Mutations in a nanobody against an ArsR family regulator

The target is an ArsR family transcriptional regulator from Acetobacteraceae: MSSAVRRALLEDRRWFVLDAIAQMADRRLNADIILMILRNMGRPAGVDDIREDLEHLEREGCVTLERMNVSPGRSLWVATLTAEGLQVRDNTREVPGVALRRPL

The starting nanobody binder, numbered sequentially along its chain: QWQLVESGGGLVQAGGSLRLSCTASGFTLSTYVMGWYRQTAGNEREWVAFIGREGITIYADSVKGRFTISRDNAKNTVYLQMNSLKPEDTAVYYCAAGDLSRLVTTGGADYWGQGTPVTVSS

Predicted structure:
Amino acid sequence: MSSAVRRALLEDRRWFVLDAIAQMADRRLNADIILMILRNMGRPAGVDDIREDLEHLEREGCVTLERMNVSPGRSLWVATLTAEGLQVRDNTREVPGVALRRPL
Amino acid sequence: QWQLVESGGGLVQAGGSLRLSCTASGFTLSTYVMGWYRQTAGNEREWVAFIGREGITIYADSVKGRFTISRDNAKNTVYLQMNSLKPEDTAVYYCAAGDLSRLVTTGGADYWGQGTPVTVSS
Repeated sequence: MSSAVRRALLEDRRWFVLDAIAQMADRRLNADIILMILRNMGRPAGVDDIREDLEHLEREGCVTLERMNVSPGRSLWVATLTAEGLQVRDNTREVPGVALRRPL
Repeated sequence: QWQLVESGGGLVQAGGSLRLSCTASGFTLSTYVMGWYRQTAGNEREWVAFIGREGITIYADSVKGRFTISRDNAKNTVYLQMNSLKPEDTAVYYCAAGDLSRLVTTGGADYWGQGTPVTVSS
């Protein structure tokens, strides 16, 4: 698989992360459920992949992240979509590393 | 009063199909994540499929590829198309509305239907 294809698949996945959060009534979703959604769509991903995507999206202002320790050695990440993140999902704003249109 | 009413259940032979419907009254479905659950006697209620406000879908592994959830917000209705039915699909099917995180962890739905029985014979 070429590096351009890998980059496009990564950018598509990040768009779907935003889309999943946007479809929640309060535009808020935990990382474990985001991972379940992506796997259900047939997009292979691990916990580290989703956390890396969420950190990228946080850096670009698309989400805010809460990181909560729920037990020793286990943390829960919750993402909340910003107005800017909704614009990126809707393709009215561009940020690096996120698909510029609804992926196929 | 707020109500979810399921319909479309019944008896069907293995390999057959059924389409379940769930219509809301007293509230608008368009703002909720909607889902279907099923329950067999003596077992916990298990989730089957969910659909987001704008059509993102999630399926349990046991039904993926055979069941399709959809929604028609104009009719205030959610559907479950069940194809290639198996005897292990026999259950009472419940419609639910709520927040996805709570729906997945069970018991967190804002609204539940009364259930529609589905029997799949060999």

Every structure here is modelled, and every verdict on binding is a prediction drawn from those models rather than a measurement.

1. Q: Is the Y59I variant an improvement over the starting baseline for binding the target? A: No, it's a predicted step backward. The binder's Y59, in CDR2, hydrogen bonds through its backbone to the target's N40. With isoleucine there, no reliable bound arrangement emerges. A backbone bond does not itself require tyrosine, so the ring may matter indirectly, by holding this stretch in position.

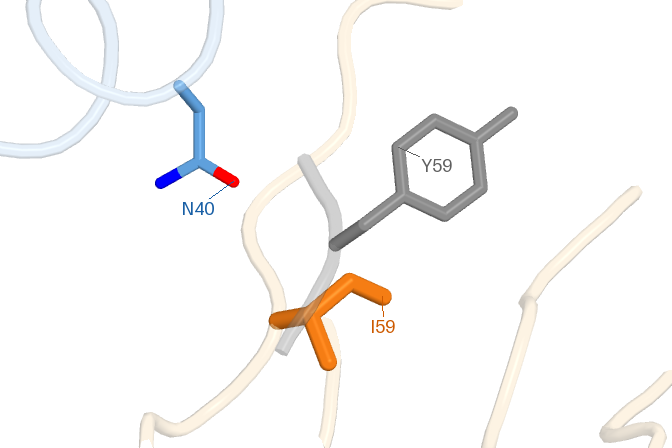
Y59I beside target N40, with the old side chain in gray, the new one in orange and the target residue in blue. The close-ups each come from a single predicted structure, whose polar contacts are dashed; the text follows the consensus of the predictions, so the two can differ.

2. Q: Does I56T turn this into a better or a worse binder? A: A worse binder, by prediction. In CDR2, I56 rests against the target's A20, Q23 and I37, and its backbone hydrogen bonds to Q23. The threonine variant cannot be placed with confidence. A smaller, more polar side chain probably covers this largely nonpolar helical patch less well.

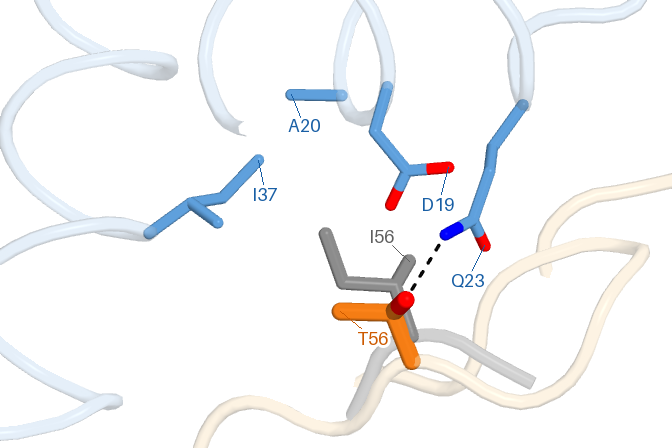
I56T among target residues D19, A20, Q23 and I37.

3. Q: Should S101Y be avoided? A: Yes, predicted binding drops. The binder's S101, in CDR3, only grazes the target's L29, N30 and I33. Tyrosine leaves the binding geometry uncertain, so its contacts are unknown, but the ring may be too bulky for this spot.

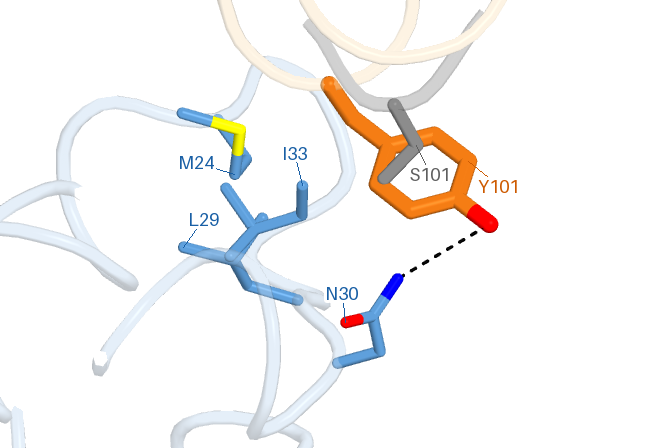
S101Y with target residues M24, L29, N30 and I33.

4. Q: May I ask whether S101N is bad news for binding? A: No, the prediction is good news. Where serine hardly reaches the target, asparagine hydrogen bonds to the backbone of target R28 and N30 and to the N30 side chain. It also lies against target L29, as the binder's L100 now does. The amide seems to have the reach and polarity to pair with this strand. S101N joins the baseline.

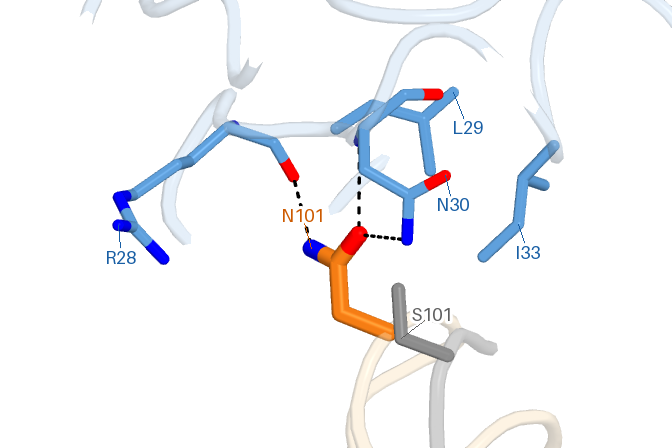
S101N with target residues R28, L29, N30 and I33.

5. Q: Briefly: I56R+N101Q and binding? A: The pair greatly impairs predicted binding, and no dependable complex is modelled. Arginine puts a long, charged side chain where I56 meets target A20, Q23 and I37. Glutamine moves the amide that bonds to target R28 and N30 one carbon farther out. Either mutation could be responsible, or both.

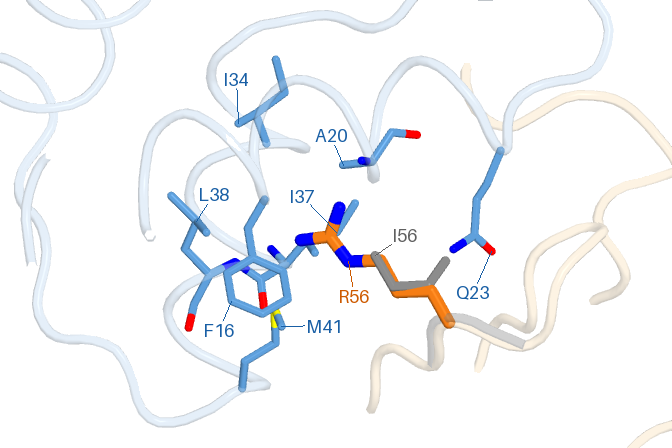
I56R laid onto the earlier design's pose, near target residues including A20, Q23, I37 and M41.

6. Q: Is the effect of V33I+E54R on affinity enhancing, neutral or detrimental? A: Detrimental, as computed. In CDR1, I33 touches target M24 just as valine does. In CDR2, E54 forms a salt bridge with target R89 but sits near the like-charged D19. R54 keeps the contacts with target Q23, reaches A22 and pairs with D90, yet lies close to the positive R89. It may just exchange one repulsion for another, though its effect cannot be separated from that of V33I.

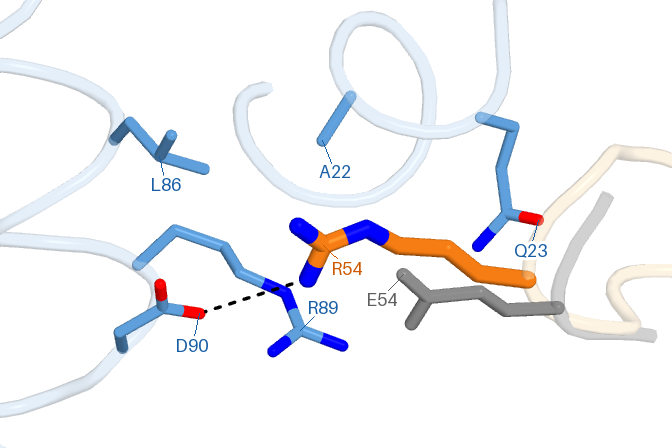
E54R with target residues A22, Q23, L86, R89 and D90.

7. Q: Is Y59L+N101Y an improvement over the baseline? A: No, it's predicted to be a large step backward. In the baseline, the backbone of Y59 bonds to target N40, and N101 bonds to target R28 and N30. The variant has no trustworthy placement. Losing the amide is a plausible cause, but replacing Y59 is also unfavorable in variant 1, so both mutations may contribute.

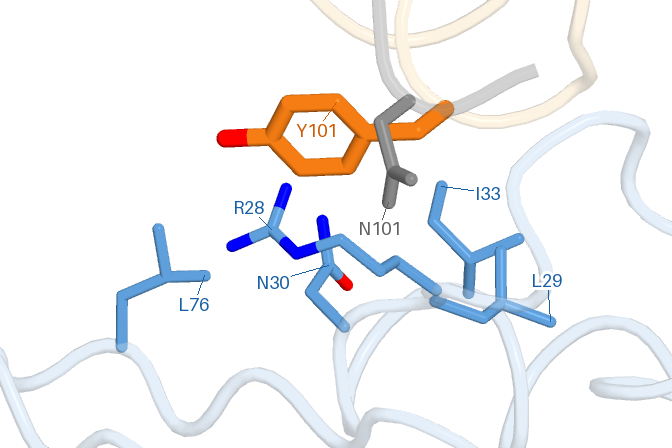
N101Y with target residues R28, L29, N30, I33 and L76.

8. Q: Could you assess whether E54Y makes a better or a worse binder? A: A far better binder, according to the prediction. Tyrosine gives up the salt bridge with target R89 but removes the negative charge near D19, keeps the backbone bond to Q23 and lies against both A22 and Q23. The binder's R53 gains a backbone bond to target Q23, while its W47 and L100 lose touch with target M36 and L29, respectively. An uncharged ring appears to suit this patch of mixed charges. E54Y is carried forward with S101N.

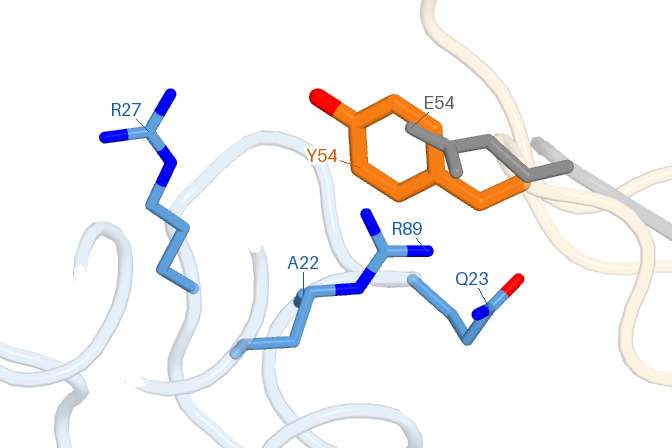
E54Y with target residues A22, Q23, R27 and R89.

9. Q: Should R53Y be avoided? A: Yes, expected binding drops sharply. The binder's R53, in CDR2, runs along target Q23, M24 and A25, hydrogen bonding to Q23 and the backbone of M24. Tyrosine removes a positive charge near target R27, yet gives no convincing complex. A rigid ring may be unable to follow the end of the target helix as flexible arginine does.

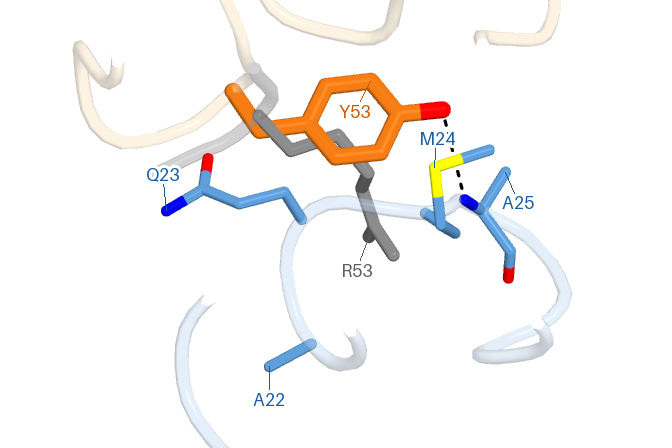
R53Y with target residues A22, Q23, M24 and A25.

10. Q: Is I56E bad news for binding? A: Yes, the prediction is very bad news. I56 now contacts target D19, A20, Q23 and I37, and with glutamate the binder's placement becomes unreliable. A carboxylate would probably be partly buried against nonpolar residues and repelled by D19. The threonine and arginine variants are also consistent with a need for a hydrophobic side chain here.

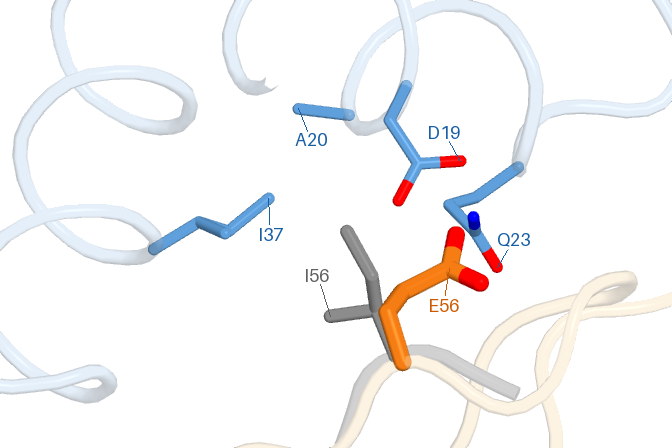
I56E laid onto the earlier design's pose, with target residues D19, A20, Q23 and I37.

11. Q: Briefly: N101S and binding? A: It severely impairs modelled binding. Returning to serine removes the hydrogen bonds to target R28 and N30, leaving only glancing contact with L29, N30 and I33. This suggests that the amide's hold on the strand remains important even with the binder's Y54 in place.

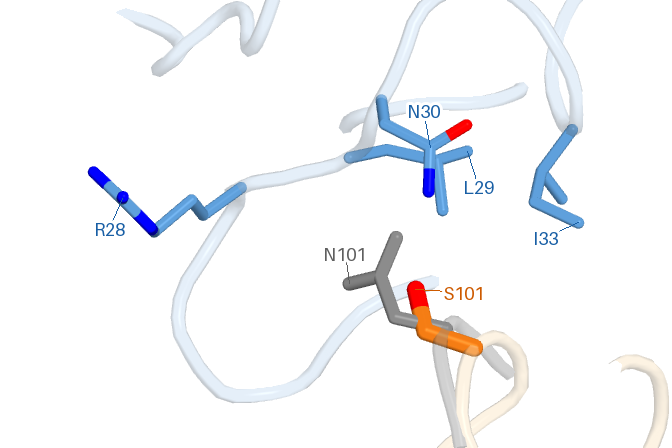
N101S with target residues R28, L29, N30 and I33.

12. Q: How would you classify the effect of G52E on affinity: enhancing, neutral or detrimental? A: Strongly detrimental, by prediction. G52, in CDR2, just brushes target Q23, and the glutamate variant finds no well-defined position on the target. So slight a contact does not explain the loss. There may be no room for a side chain, or the loop may depend on glycine for its shape.

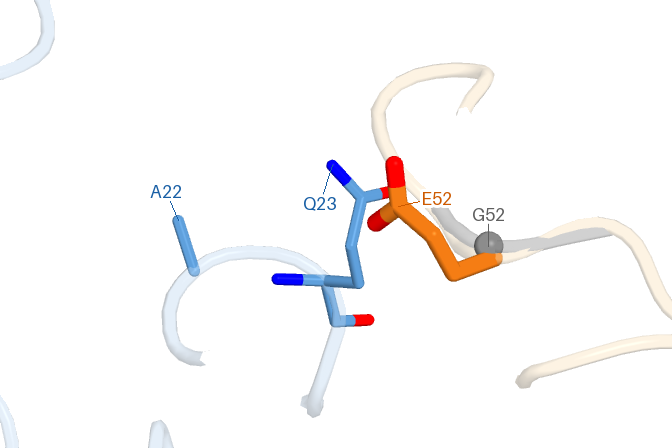
G52E laid onto the earlier design's pose, beside target residues A22 and Q23.

13. Q: Does L100D improve on the baseline? A: No, it's a major step backward in computed binding. In CDR3, L100 nestles against the target's hydrophobic M24 and I33. Aspartate loses that contact and brings a negative charge close to target D26, both likely penalties. The binder's K64 and N101 also lose their bonds to the backbone of target N40 and R28, respectively. Binder F50 now meets target M24, and binder D99 is no longer near target D26, but these shifts apparently do not compensate.

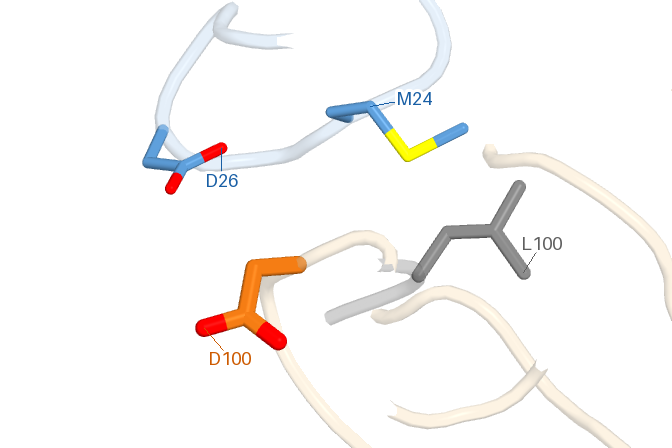
L100D with target residues M24 and D26, the old binder laid onto the new pose.

14. Q: Would Y32E+Y54D make a better or a worse binder? A: A much worse binder, as modelled. Position 32, in CDR1, has no steady contact with the target before or after. D54 keeps the contacts with target Q23 and forms a salt bridge with R89, but loses A22 and sits near the negative D19. Its resemblance to the earlier E54 makes Y54D the likelier cause, although an indirect effect of Y32E remains possible.

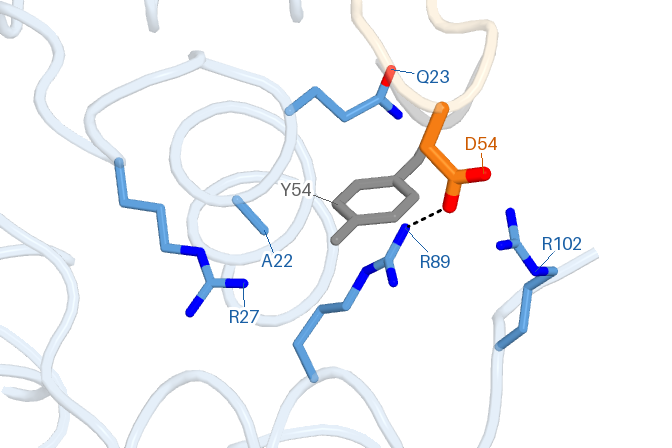
Y54D with target residues A22, Q23, R27, R89 and R102.

15. Q: Should L29F+I58L be avoided? A: No, it boosts predicted binding. The binder's position 29, in CDR1, makes no lasting target contact with either side chain, and L58, in CDR2, meets the same target M36, I37 and N40 as isoleucine. Framework residues W47 and K64 gain contact with target M36 and N40, respectively, while binder R53 loses its hold on target M24 and its backbone-to-backbone bond with Q23. The binder may settle more closely against the helix bearing M36, but neither mutation can be credited alone. Both enter the baseline.

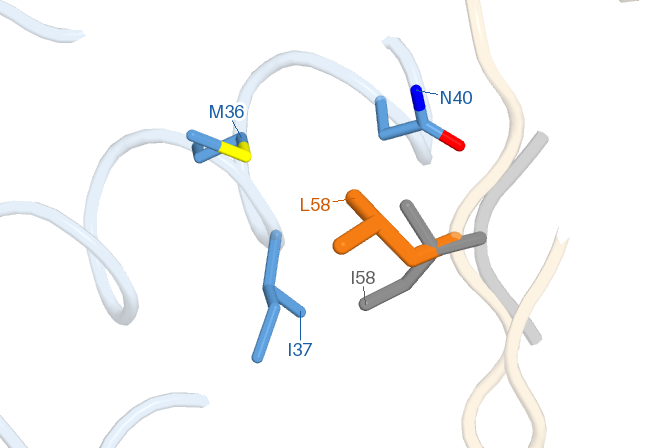
I58L with target residues M36, I37 and N40.

16. Q: May I ask whether Y54F is bad news for binding? A: No, it's predicted to be neither good nor bad. In this baseline, Y54 leans on target A22, Q23 and R89. Phenylalanine no longer rests against Q23 but keeps the backbone bond to it, along with the A22 and R89 contacts. The ring thus seems to matter more than the hydroxyl. The baseline keeps Y54.

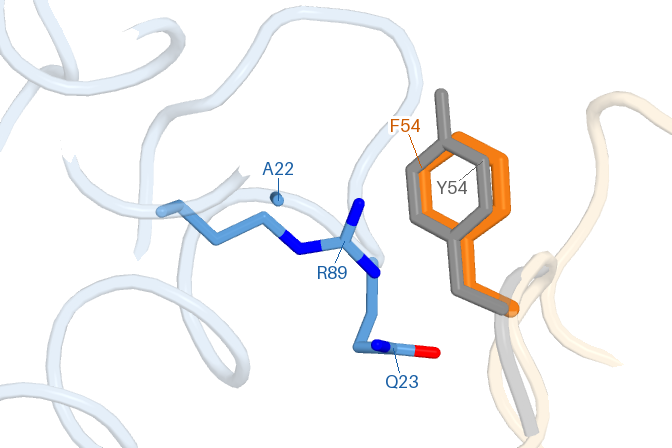
Y54F with target residues A22, Q23 and R89.

The best design overall carries L29F+E54Y+I58L+S101N, has a confidently modelled interface and is predicted to bind far better than the start: QWQLVESGGGLVQAGGSLRLSCTASGFTFSTYVMGWYRQTAGNEREWVAFIGRYGITLYADSVKGRFTISRDNAKNTVYLQMNSLKPEDTAVYYCAAGDLNRLVTTGGADYWGQGTPVTVSS

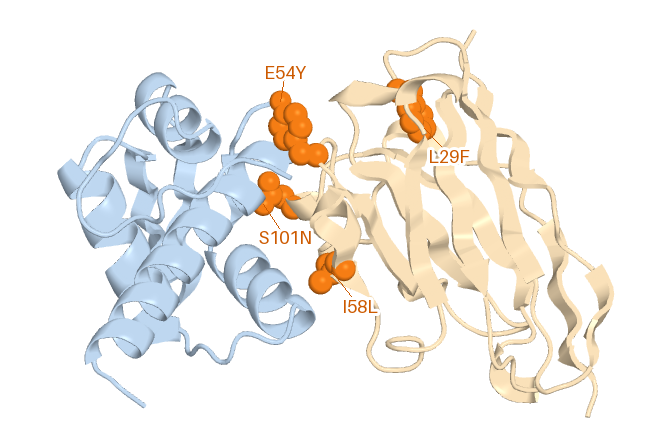
The whole final complex, with the target in pale blue, the binder in pale orange and the side chains that differ from the start as orange spheres.

The predictions favor an interface carried by CDR2 and CDR3. In CDR2, that means an uncharged aromatic ring at 54 against target A22 and R89, and hydrophobic isoleucine at 56 against target A20 and I37, with the backbone from 53 to 56 bonding to target Q23. Leucine at 58 covers target M36, I37 and N40, though its benefit is seen only together with binder F29. In CDR3, they favor leucine at 100 against target M24 and I33, and the short amide of asparagine at 101 to bond with the backbone of target R28 and N30.

The predictions also favor keeping the binder's G52, R53 and Y59. They weigh against charged residues at 54, even those that form a salt bridge, against polar or charged residues at 56, against an acid at 100, and against shrinking N101 to serine or enlarging it to tyrosine.